The most distinctive residue of this binding site was a tryptophan, the second of two in a row on a short helix, and beside it ran an acidic loop that carried further aromatic side chains. The target was a DNA-binding protein from Bacillales, and the binder was an antibody Fv made of a heavy (VH) and a light (VL) variable domain. Every structure and every outcome below was computed, not measured, so any effect on binding is a prediction. Residues were numbered sequentially along each chain, not by an antibody scheme.

Target sequence: MEYEVVYMKADYEPWWMFEDWEKMVQVRKHFETAEEAKGYLGELKNEFSAKYNYAEERNDCFFAYWSDCERMFCEGCDEDLQIFHGIISLVNGKPASITLINNSNI

Starting design: VH: EVQLVESGGGLVQPGGSLRLSCAASGFTISDYWMSWVRQAPGKGLEWVSVIDVVGNAYYADSVKGRFTISRHNSKNTLYLQMNSLRAEDTAVYYCARDDIGMNVWGQGTTVTVSS VL: DIVMTQSPSFLSASVGDRVTITCRASQGIRSLFLAWYQQKPGKAPKLLIYAASRLQSGVPSRFSGSGSGTEFTLTISSLQPEDFATYYCQQRNSPDDQTFGQGTKLEIK

Folding the sequences together gives this model.
Amino acid sequence: MEYEVVYMKADYEPWWMFEDWEKMVQVRKHFETAEEAKGYLGELKNEFSAKYNYAEERNDCFFAYWSDCERMFCEGCDEDLQIFHGIISLVNGKPASITLINNSNI
Amino acid sequence: EVQLVESGGGLVQPGGSLRLSCAASGFTISDYWMSWVRQAPGKGLEWVSVIDVVGNAYYADSVKGRFTISRHNSKNTLYLQMNSLRAEDTAVYYCARDDIGMNVWGQGTTVTVSS
Amino acid sequence: DIVMTQSPSFLSASVGDRVTITCRASQGIRSLFLAWYQQKPGKAPKLLIYAASRLQSGVPSRFSGSGSGTEFTLTISSLQPEDFATYYCQQRNSPDDQTFGQGTKLEIK
Repeated sequence: MEYEVVYMKADYEPWWMFEDWEKMVQVRKHFETAEEAKGYLGELKNEFSAKYNYAEERNDCFFAYWSDCERMFCEGCDEDLQIFHGIISLVNGKPASITLINNSNI
Repeated sequence: EVQLVESGGGLVQPGGSLRLSCAASGFTISDYWMSWVRQAPGKGLEWVSVIDVVGNAYYADSVKGRFTISRHNSKNTLYLQMNSLRAEDTAVYYCARDDIGMNVWGQGTTVTVSS
Repeated sequence: DIVMTQSPSFLSASVGDRVTITCRASQGIRSLFLAWYQQKPGKAPKLLIYAASRLQSGVPSRFSGSGSGTEFTLTISSLQPEDFATYYCQQRNSPDDQTFGQGTKLEIK
């Protein structure tokens, strides 16, 4: 089993996983155990909760953090777009919860 | 080459069932949101259903409870199980790869529900 | 459900004309989730514009999109004979509420 925790920065929430999502990745860490991945995920969530005003999560594997004032200008639509700091947990390359996995060798 | 090919359309009586398939090639179906969109003869496009990357399914009200979207990842194939079919379900059914927009479409398969 | 209303429903224009098609949403939507499609008779739809204003790869630069909130436009700056088609806007403001406009049929004189 391969466990990963990904931090991405984009003008959309992580749960969309649009085709360009891997281009938005800032940090991608690999772990051999669910317990190590849970530890890193918890540290990152604590850090982002302290840094950003808003949070939302889905499916216990997508976590979005943002503040209203952090935006990126969109030349094509002539408006500022909301920036999201997204975290994704992955098991064998697919989005999945790592907090609900039993850390067992059986 | 990225491609979607629908199959399984046909003639069916009201109240009947039909399963549509959408075979994908050139990309991994489980990496994307995948949608079904239908078009009744001479009418506009109508969204039917979508399945997201984690497997959650969403439906238009007009088909909720009767249709089931699913996928088989190792076959790289999307399905639409259609039960309790009605005359108003008569349409061409398209599958589409659903990204920021629906950027890949199949050729469609025709479903005719004839009383 | 968010209702998408296109205007006009039918349009006849000459080659070289500037054409504008409008799509109005019954409530505000994010520009990210507004798309425009072209459909020629007997063919599957084709994505033209995504995220309200971004041109899909392979689409001619005479097509452009703009708008935000409740009003969006598709513009063809110089109409060509191959632009004979029906055009649809689409919103996906939430996963369970995705709607197309009723379509605009464009005929070339």

The tryptophan was W16 of the target. In the starting model, VH W33 and VL F33 both packed against it. The neighboring loop, D11 to D20, met VH CDR-H3 and VL CDR-L1, with VH R97 paired to E19 and VL R30 paired to E13. At one edge, VH S30 and D31 engaged the target's K94. At another, VL S31 and S53 reached E79, G76 and C77. The starting design served as the first reference.

## Trial 1: VH V53P

The first change replaced V53 in CDR-H2 with proline. In the reference, this valine made apolar contact with the target's M17. The change was predicted to destabilize the complex strongly, and the reference was kept. The model gave no reliable placement for P53, so its new contacts could not be read. Proline restricts the backbone and cannot donate a backbone hydrogen bond, which may have disturbed the loop that presented this side chain.

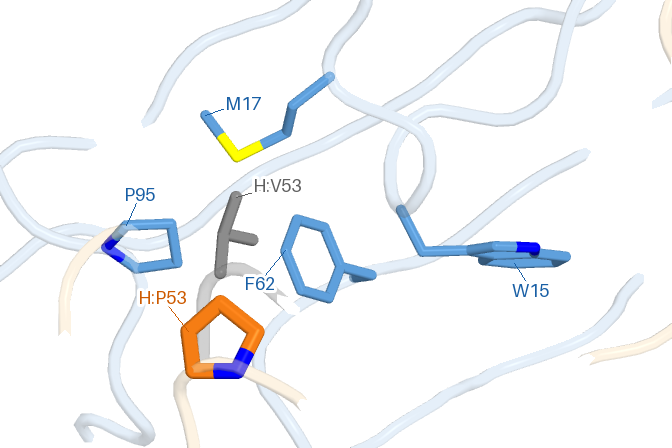
Close-up of VH V53P, with the old side chain in gray, the new one in orange and the target's W15, M17, F62 and P95 in blue. Dashes in these pictures mark polar contacts in a single prediction; some don't hold up in repeat predictions, and the text doesn't count them.

## Trial 2: VL R30M

R30 of CDR-L1 formed a salt bridge with the target's E13, and this trial exchanged it for methionine. The change was computed to be highly unfavorable, and the reference did not move. M30 could not be placed with confidence. Methionine is uncharged and could not have kept the ionic pair with E13, which probably accounted for at least part of the predicted loss.

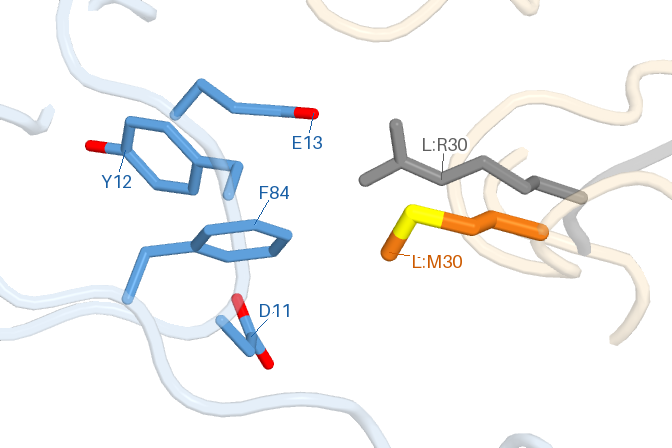
Close-up of VL R30M with the target's D11, Y12, E13 and F84.

## Trial 3: VH V53D/V54D

Two adjacent valines of CDR-H2 were both changed to aspartate. V53 lay against M17, while V54 rested on F62 and P95, so both faced apolar parts of the target. Together the changes were predicted to be severely deleterious, and neither was carried forward. No trustworthy position emerged for either aspartate. Placing two negative charges against an apolar surface is a likely reason, although the pair did not show how much each contributed.

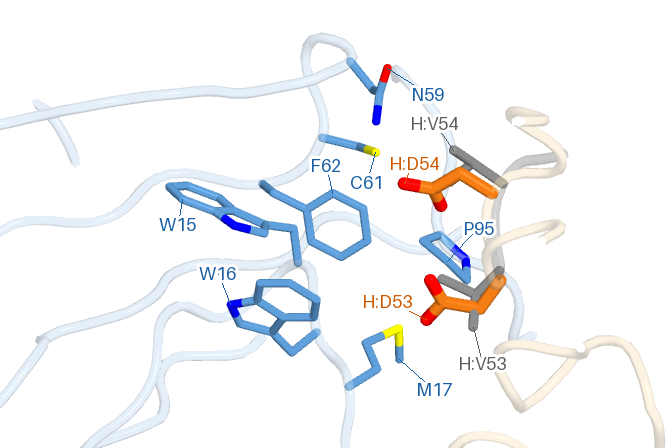
Close-up of VH V53D/V54D, laid onto the pose of the earlier design, with the target's W15, W16, M17, N59, C61, F62 and P95.

## Trial 4: VH Y32F/V54P

This trial removed the hydroxyl of Y32 in CDR-H1, which packed on E19, and replaced V54, which packed on F62 and P95, with proline. The combination was predicted to weaken binding, and the reference stayed in place. Both new residues nevertheless kept the listed contacts of the old ones. Elsewhere, VL R30 gained contact with F84 and VL P95 with R58, while VL L32 lost its contact with F18. That lost apolar contact may have contributed, but the contacts did not settle which change was responsible.

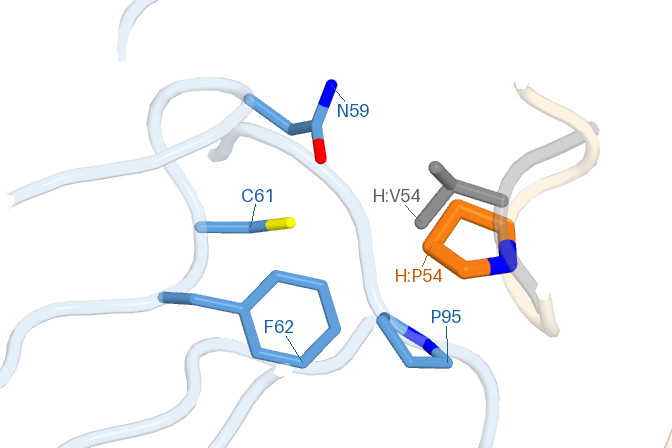
Close-up of VH V54P with the target's N59, C61, F62 and P95.

## Trial 5: VL R92L/P95K

Both changes fell in CDR-L3, at the margin of the interface. R92 came only marginally close to W16 and F18, and P95 only marginally close to W16 and R58. Replacing them with leucine and lysine was predicted to be harmful, so the reference was retained. Neither new side chain held a lasting contact with the target. A lysine introduced near the target's R58 would bring like charges together, which is one possible reason, but the two changes were not separated.

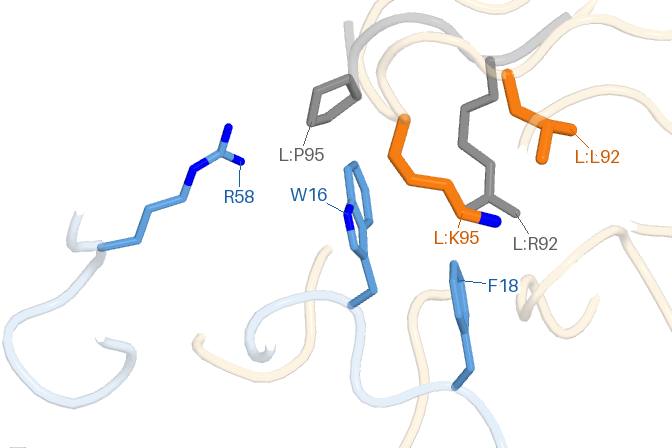
Close-up of VL R92L/P95K with the target's W16, F18 and R58.

## Trial 6: VH V54P/VL S31D

V54P returned, this time with a change in CDR-L1. V54 packed on F62 and P95, and VL S31 hydrogen-bonded to the target's E79. The double change was computed to be very unfavorable, and the reference was unchanged. Neither replacement could be positioned reliably. An aspartate at 31 would carry the same charge as E79, so repulsion there was a plausible contributor, though this trial could not isolate it from the proline.

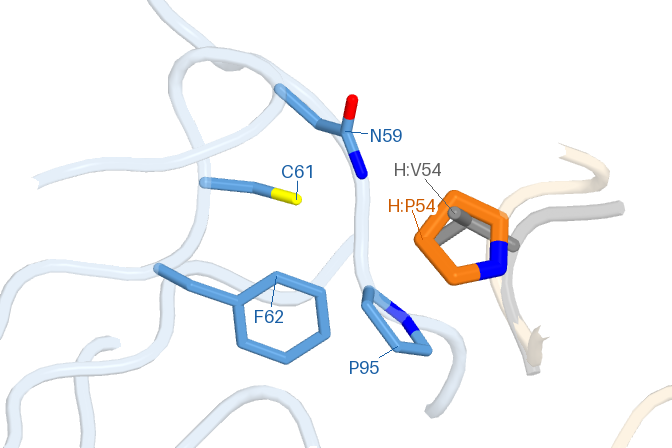
Close-up of VH V54P with the target's N59, C61, F62 and P95.

## Trial 7: VH N56E/VL F33Y

N56 in CDR-H2 hydrogen-bonded to the target's N59, and VL F33 packed on W16. They became glutamate and tyrosine. The pair was predicted to destabilize the complex, and the reference remained as before. Y33 still packed on W16 and added hydrogen bonds to E13 and W16, whereas E56 made only a fleeting approach to N59. VH W33 gained contact with W15, VH D52 gained a hydrogen bond to N59, and VL P95 gained contact with R58, but VL L32 lost F18. The losses at N59 and F18 may have outweighed the gains, and the contacts alone did not prove it.

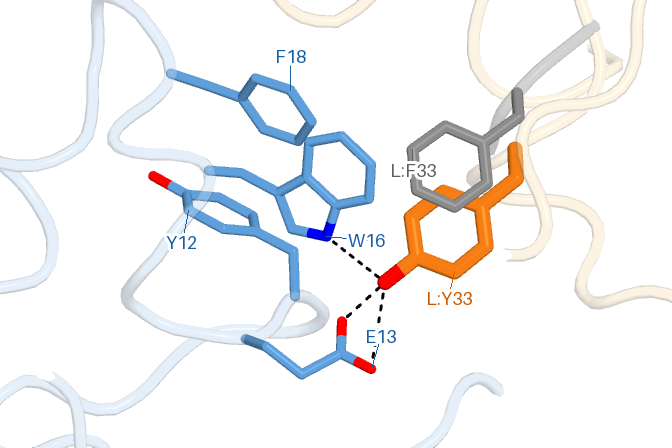
Close-up of VL F33Y with the target's Y12, E13, W16 and F18.

## Trial 8: VH I100Y

I100 of CDR-H3 packed on the target's F18 and made no other listed contact. It was changed to tyrosine. The change was predicted to strengthen binding, and the design carrying Y100 became the new reference. Y100 kept F18, added packing on Y12 and D20, and formed a hydrogen bond to D20. The likely reason is that tyrosine combined an aromatic ring, suited to Y12 and F18, with a polar hydroxyl that isoleucine lacks.

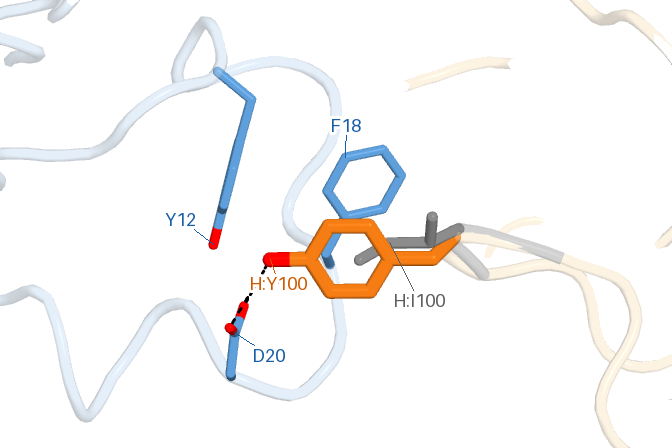
Close-up of VH I100Y with the target's Y12, F18 and D20.

## Trial 9: VL L32I/F33L

Starting from the Y100 design, this trial altered two neighbors in CDR-L1. L32 packed on Y12 and F18, and F33 packed on W16. As isoleucine and leucine they were predicted to be deleterious together, and Y100 alone was carried on. L33 kept its contact with W16, but I32 lost both aromatic partners and only grazed D11. VL P95 gained packing on R58. The loss of apolar contact at Y12 and F18 probably mattered, although the loss of the aromatic ring at 33 could not be excluded.

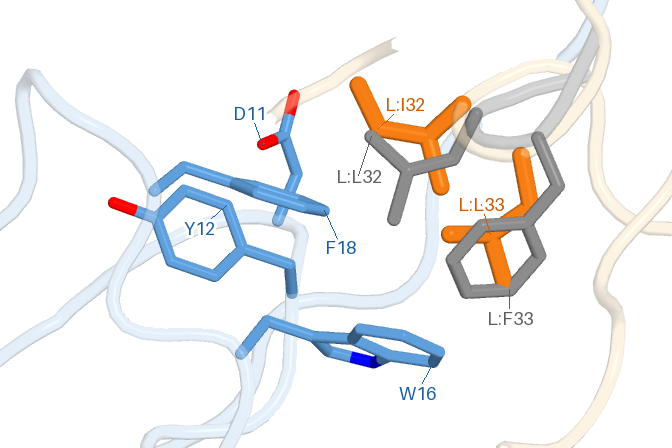
Close-up of VL L32I/F33L with the target's D11, Y12, W16 and F18.

## Trial 10: VL R30N

R30, still paired with E13 in the reference, was changed to asparagine, which is polar but uncharged. This was predicted to weaken binding greatly, and the reference held. N30 made only slight contact with L81. The neighborhood rearranged: L32 exchanged F18 for D11, F33 gained F18, and S68 gained a hydrogen bond to the backbone of C77. These gains did not compensate in the prediction. Loss of the positive charge facing E13 was the likeliest reason, as it had been for methionine.

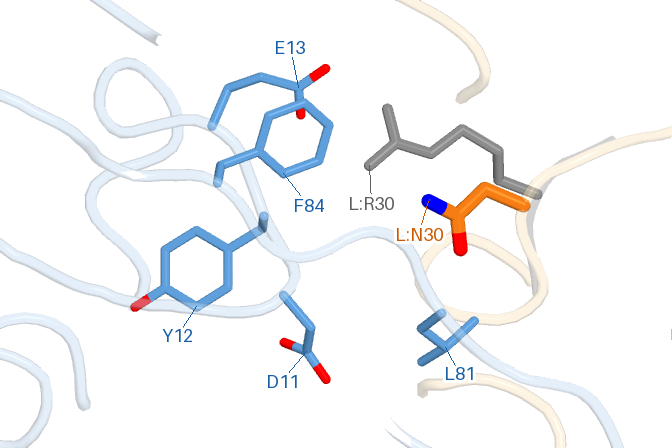
Close-up of VL R30N with the target's D11, Y12, E13, L81 and F84.

## Trial 11: VL R54K

R54 of CDR-L2 formed a salt bridge with the target's D11, and this trial replaced it with lysine, conserving the charge. The change was predicted to be neutral, and the reference was left as it was. K54 showed no lasting contact with the target. The salt bridge therefore appeared to contribute little by itself, or a positive charge in the vicinity of D11 was sufficient.

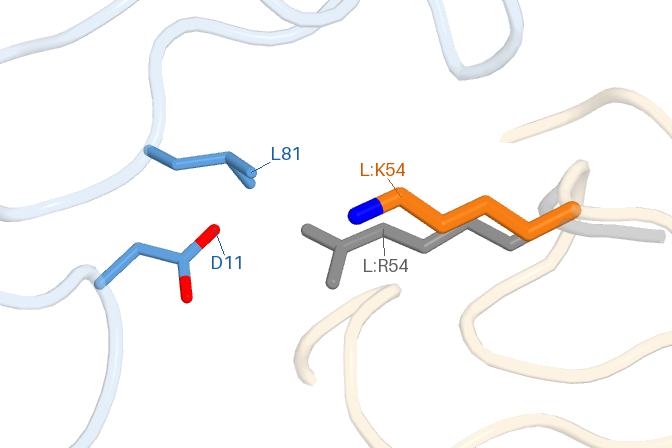
Close-up of VL R54K with the target's D11 and L81.

## Trial 12: VH V54Y

In the current reference, V54 packed on N59, F62 and P95. Here tyrosine replaced it with no accompanying change. It was computed to be unfavorable, and valine was retained. Y54 kept all three contacts and added C61, so the contacts did not explain the result. A possible reason is that the larger, partly polar side chain suited this mostly apolar patch less well than the compact valine.

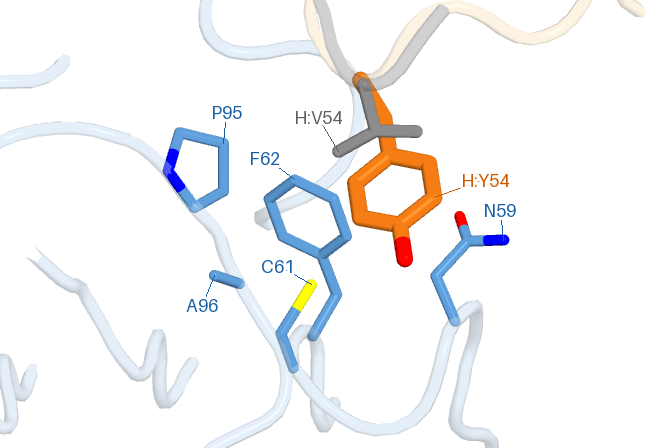
Close-up of VH V54Y with the target's N59, C61, F62, P95 and A96.

## Trial 13: VH Y58W/VL N93Q

Y58 in CDR-H2 and N93 in CDR-L3 both lacked a lasting contact with the target. They were changed to tryptophan and glutamine. The pair was predicted to be beneficial, and both changes joined Y100 in the new reference. Neither new side chain acquired a lasting contact either. The contacts offered no explanation, and the trial did not show whether one change or both produced the gain.

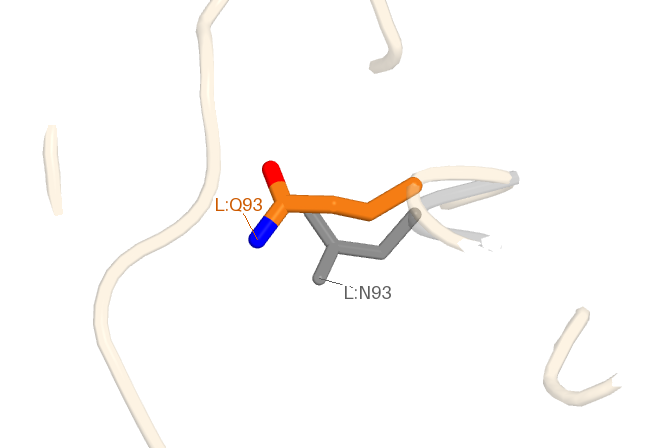
Close-up of VL N93Q, with no target residue close enough to be drawn.

## Trial 14: VH D99R

D99 of CDR-H3 packed on F18 and E19 and hydrogen-bonded to the backbone of E19, although its own negative charge lay close to that of E19. Arginine reversed the charge. The change was nonetheless predicted to be strongly destabilizing, and D99 was kept. R99 still packed on F18 and E19, but its hydrogen bond went to the backbone of M17. VH Y32 lost its contacts with E19, and VH W33 lost its hydrogen bond to the backbone of W15. Removing the like charge apparently did not repay the loss of these surrounding polar contacts.

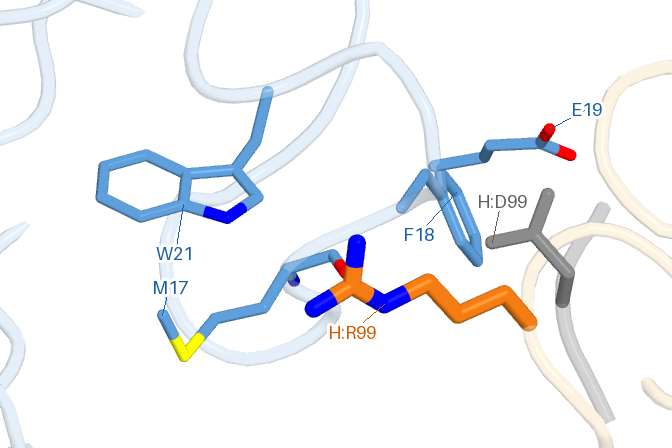
Close-up of VH D99R with the target's M17, F18, E19 and W21.

## Trial 15: VH N56H/Y100M

N56 hydrogen-bonded to N59, while Y100 packed on Y12, F18 and D20 and hydrogen-bonded to D20. They were changed to histidine and methionine. Together they were predicted to be harmful, and the reference stood. H56 made only passing contact with N59. M100 retained Y12 and F18 but lost D20, and VL R30 lost its packing on F84. Methionine has no hydroxyl to replace the polar link to D20, a probable contributor alongside the weakened contact at N59.

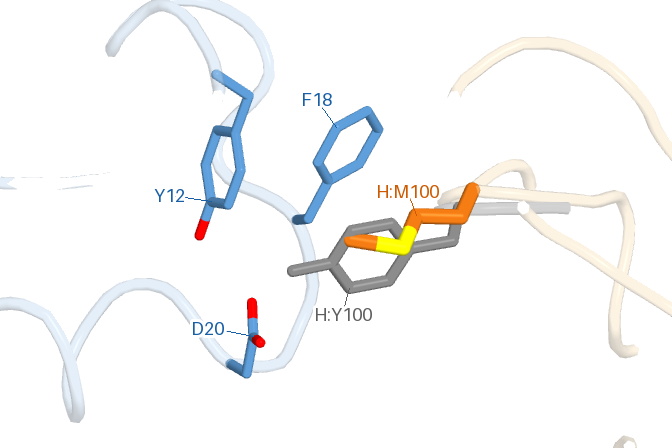
Close-up of VH Y100M with the target's Y12, F18 and D20.

## Trial 16: VH V54I/D99R

D99R was tried again, now with V54, which packed on N59, F62 and P95, changed to isoleucine. The combination was predicted to weaken binding severely, and neither change was adopted. The binder shifted its pose. I54 kept only N59, R99 packed on M17, VH S30 lost its hydrogen bond to K94, and Y32 lost E19. Since D99R alone had been predicted to be strongly destabilizing, it probably accounted for much of the effect, leaving the merit of isoleucine unresolved.

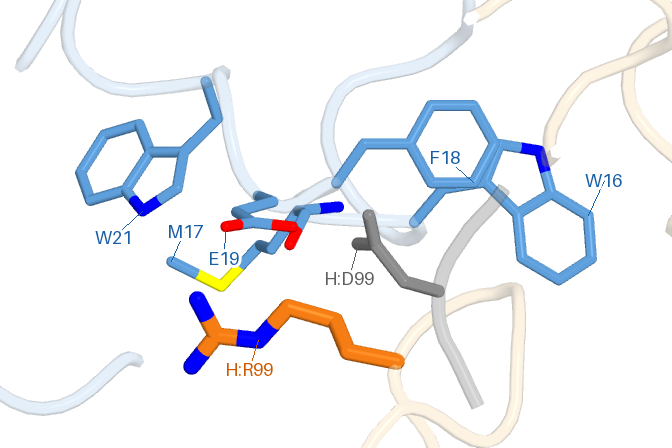
Close-up of VH D99R with the target's W16, M17, F18, E19 and W21.

## Trial 17: VH Y100W/VL R30G

Y100 engaged Y12, F18 and D20, and VL R30 paired with E13 and packed on F84. Tryptophan and glycine took their places. The double change was computed to be extremely unfavorable, and the reference was not replaced. Neither residue could be placed dependably. Glycine has no side chain to meet E13 or F84, which was a likely cause, whereas the effect of tryptophan could not be judged separately.

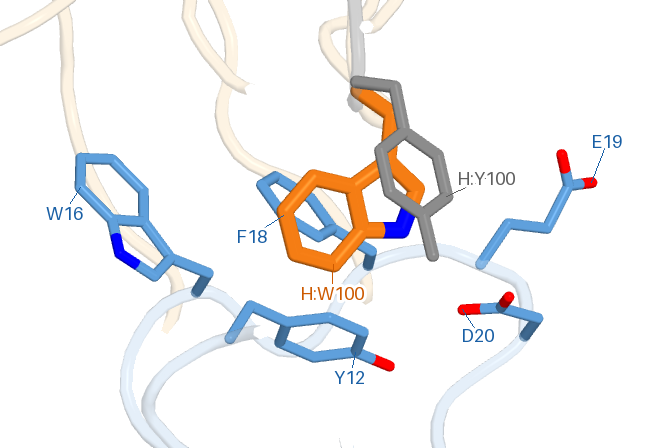
Close-up of VH Y100W, laid onto the pose of the earlier design, with the target's Y12, W16, F18, E19 and D20.

## The final design and what the target favored

The overall best design was the reference set in trial 13, which carried VH I100Y, VH Y58W and VL N93Q. It was predicted to bind far better than the starting design.

Final design: VH: EVQLVESGGGLVQPGGSLRLSCAASGFTISDYWMSWVRQAPGKGLEWVSVIDVVGNAWYADSVKGRFTISRHNSKNTLYLQMNSLRAEDTAVYYCARDDYGMNVWGQGTTVTVSS VL: DIVMTQSPSFLSASVGDRVTITCRASQGIRSLFLAWYQQKPGKAPKLLIYAASRLQSGVPSRFSGSGSGTEFTLTISSLQPEDFATYYCQQRQSPDDQTFGQGTKLEIK

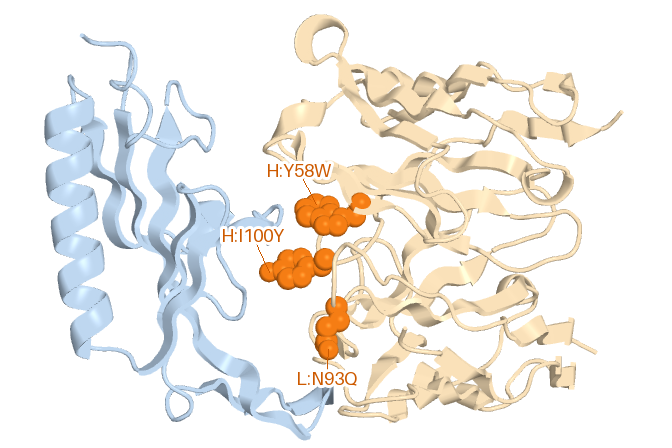
The whole final complex, with the target in pale blue, the binder in pale orange and the side chains that differ from the start as orange spheres.

The predictions favored a binder that matched the mixed character of this site, aromatic and acidic together. The clearest requirement was arginine at VL 30, facing E13: methionine and asparagine were each predicted to be strongly destabilizing alone, and glycine fared no better in a pair. At VH 100, tyrosine was preferred to isoleucine, consistent with a need for both an aromatic face toward Y12 and F18 and a polar group near D20. Methionine and tryptophan there were tested only beside other changes.

VH 99 favored aspartate despite the nearby E19, so a charge reversal that looks sensible on paper should be avoided. In CDR-H2, the predictions favored valine at 53, against M17, and at 54, against F62 and P95. Proline at 53 and tyrosine at 54 were unfavorable alone, and aspartate at both was unfavorable as a pair. Asparagine at VH 56, leucine at VL 32 and phenylalanine at VL 33 were also best left in place, though more tentatively, since their replacements were never tested singly.

VL 54 tolerated lysine for arginine. The benefit of VH Y58W with VL N93Q remained unexplained by contacts, a reminder that predicted gains can arise away from the interface. The pairings of VH D31 with K94 and VH R97 with E19 persisted in the final model, but no trial tested either residue directly.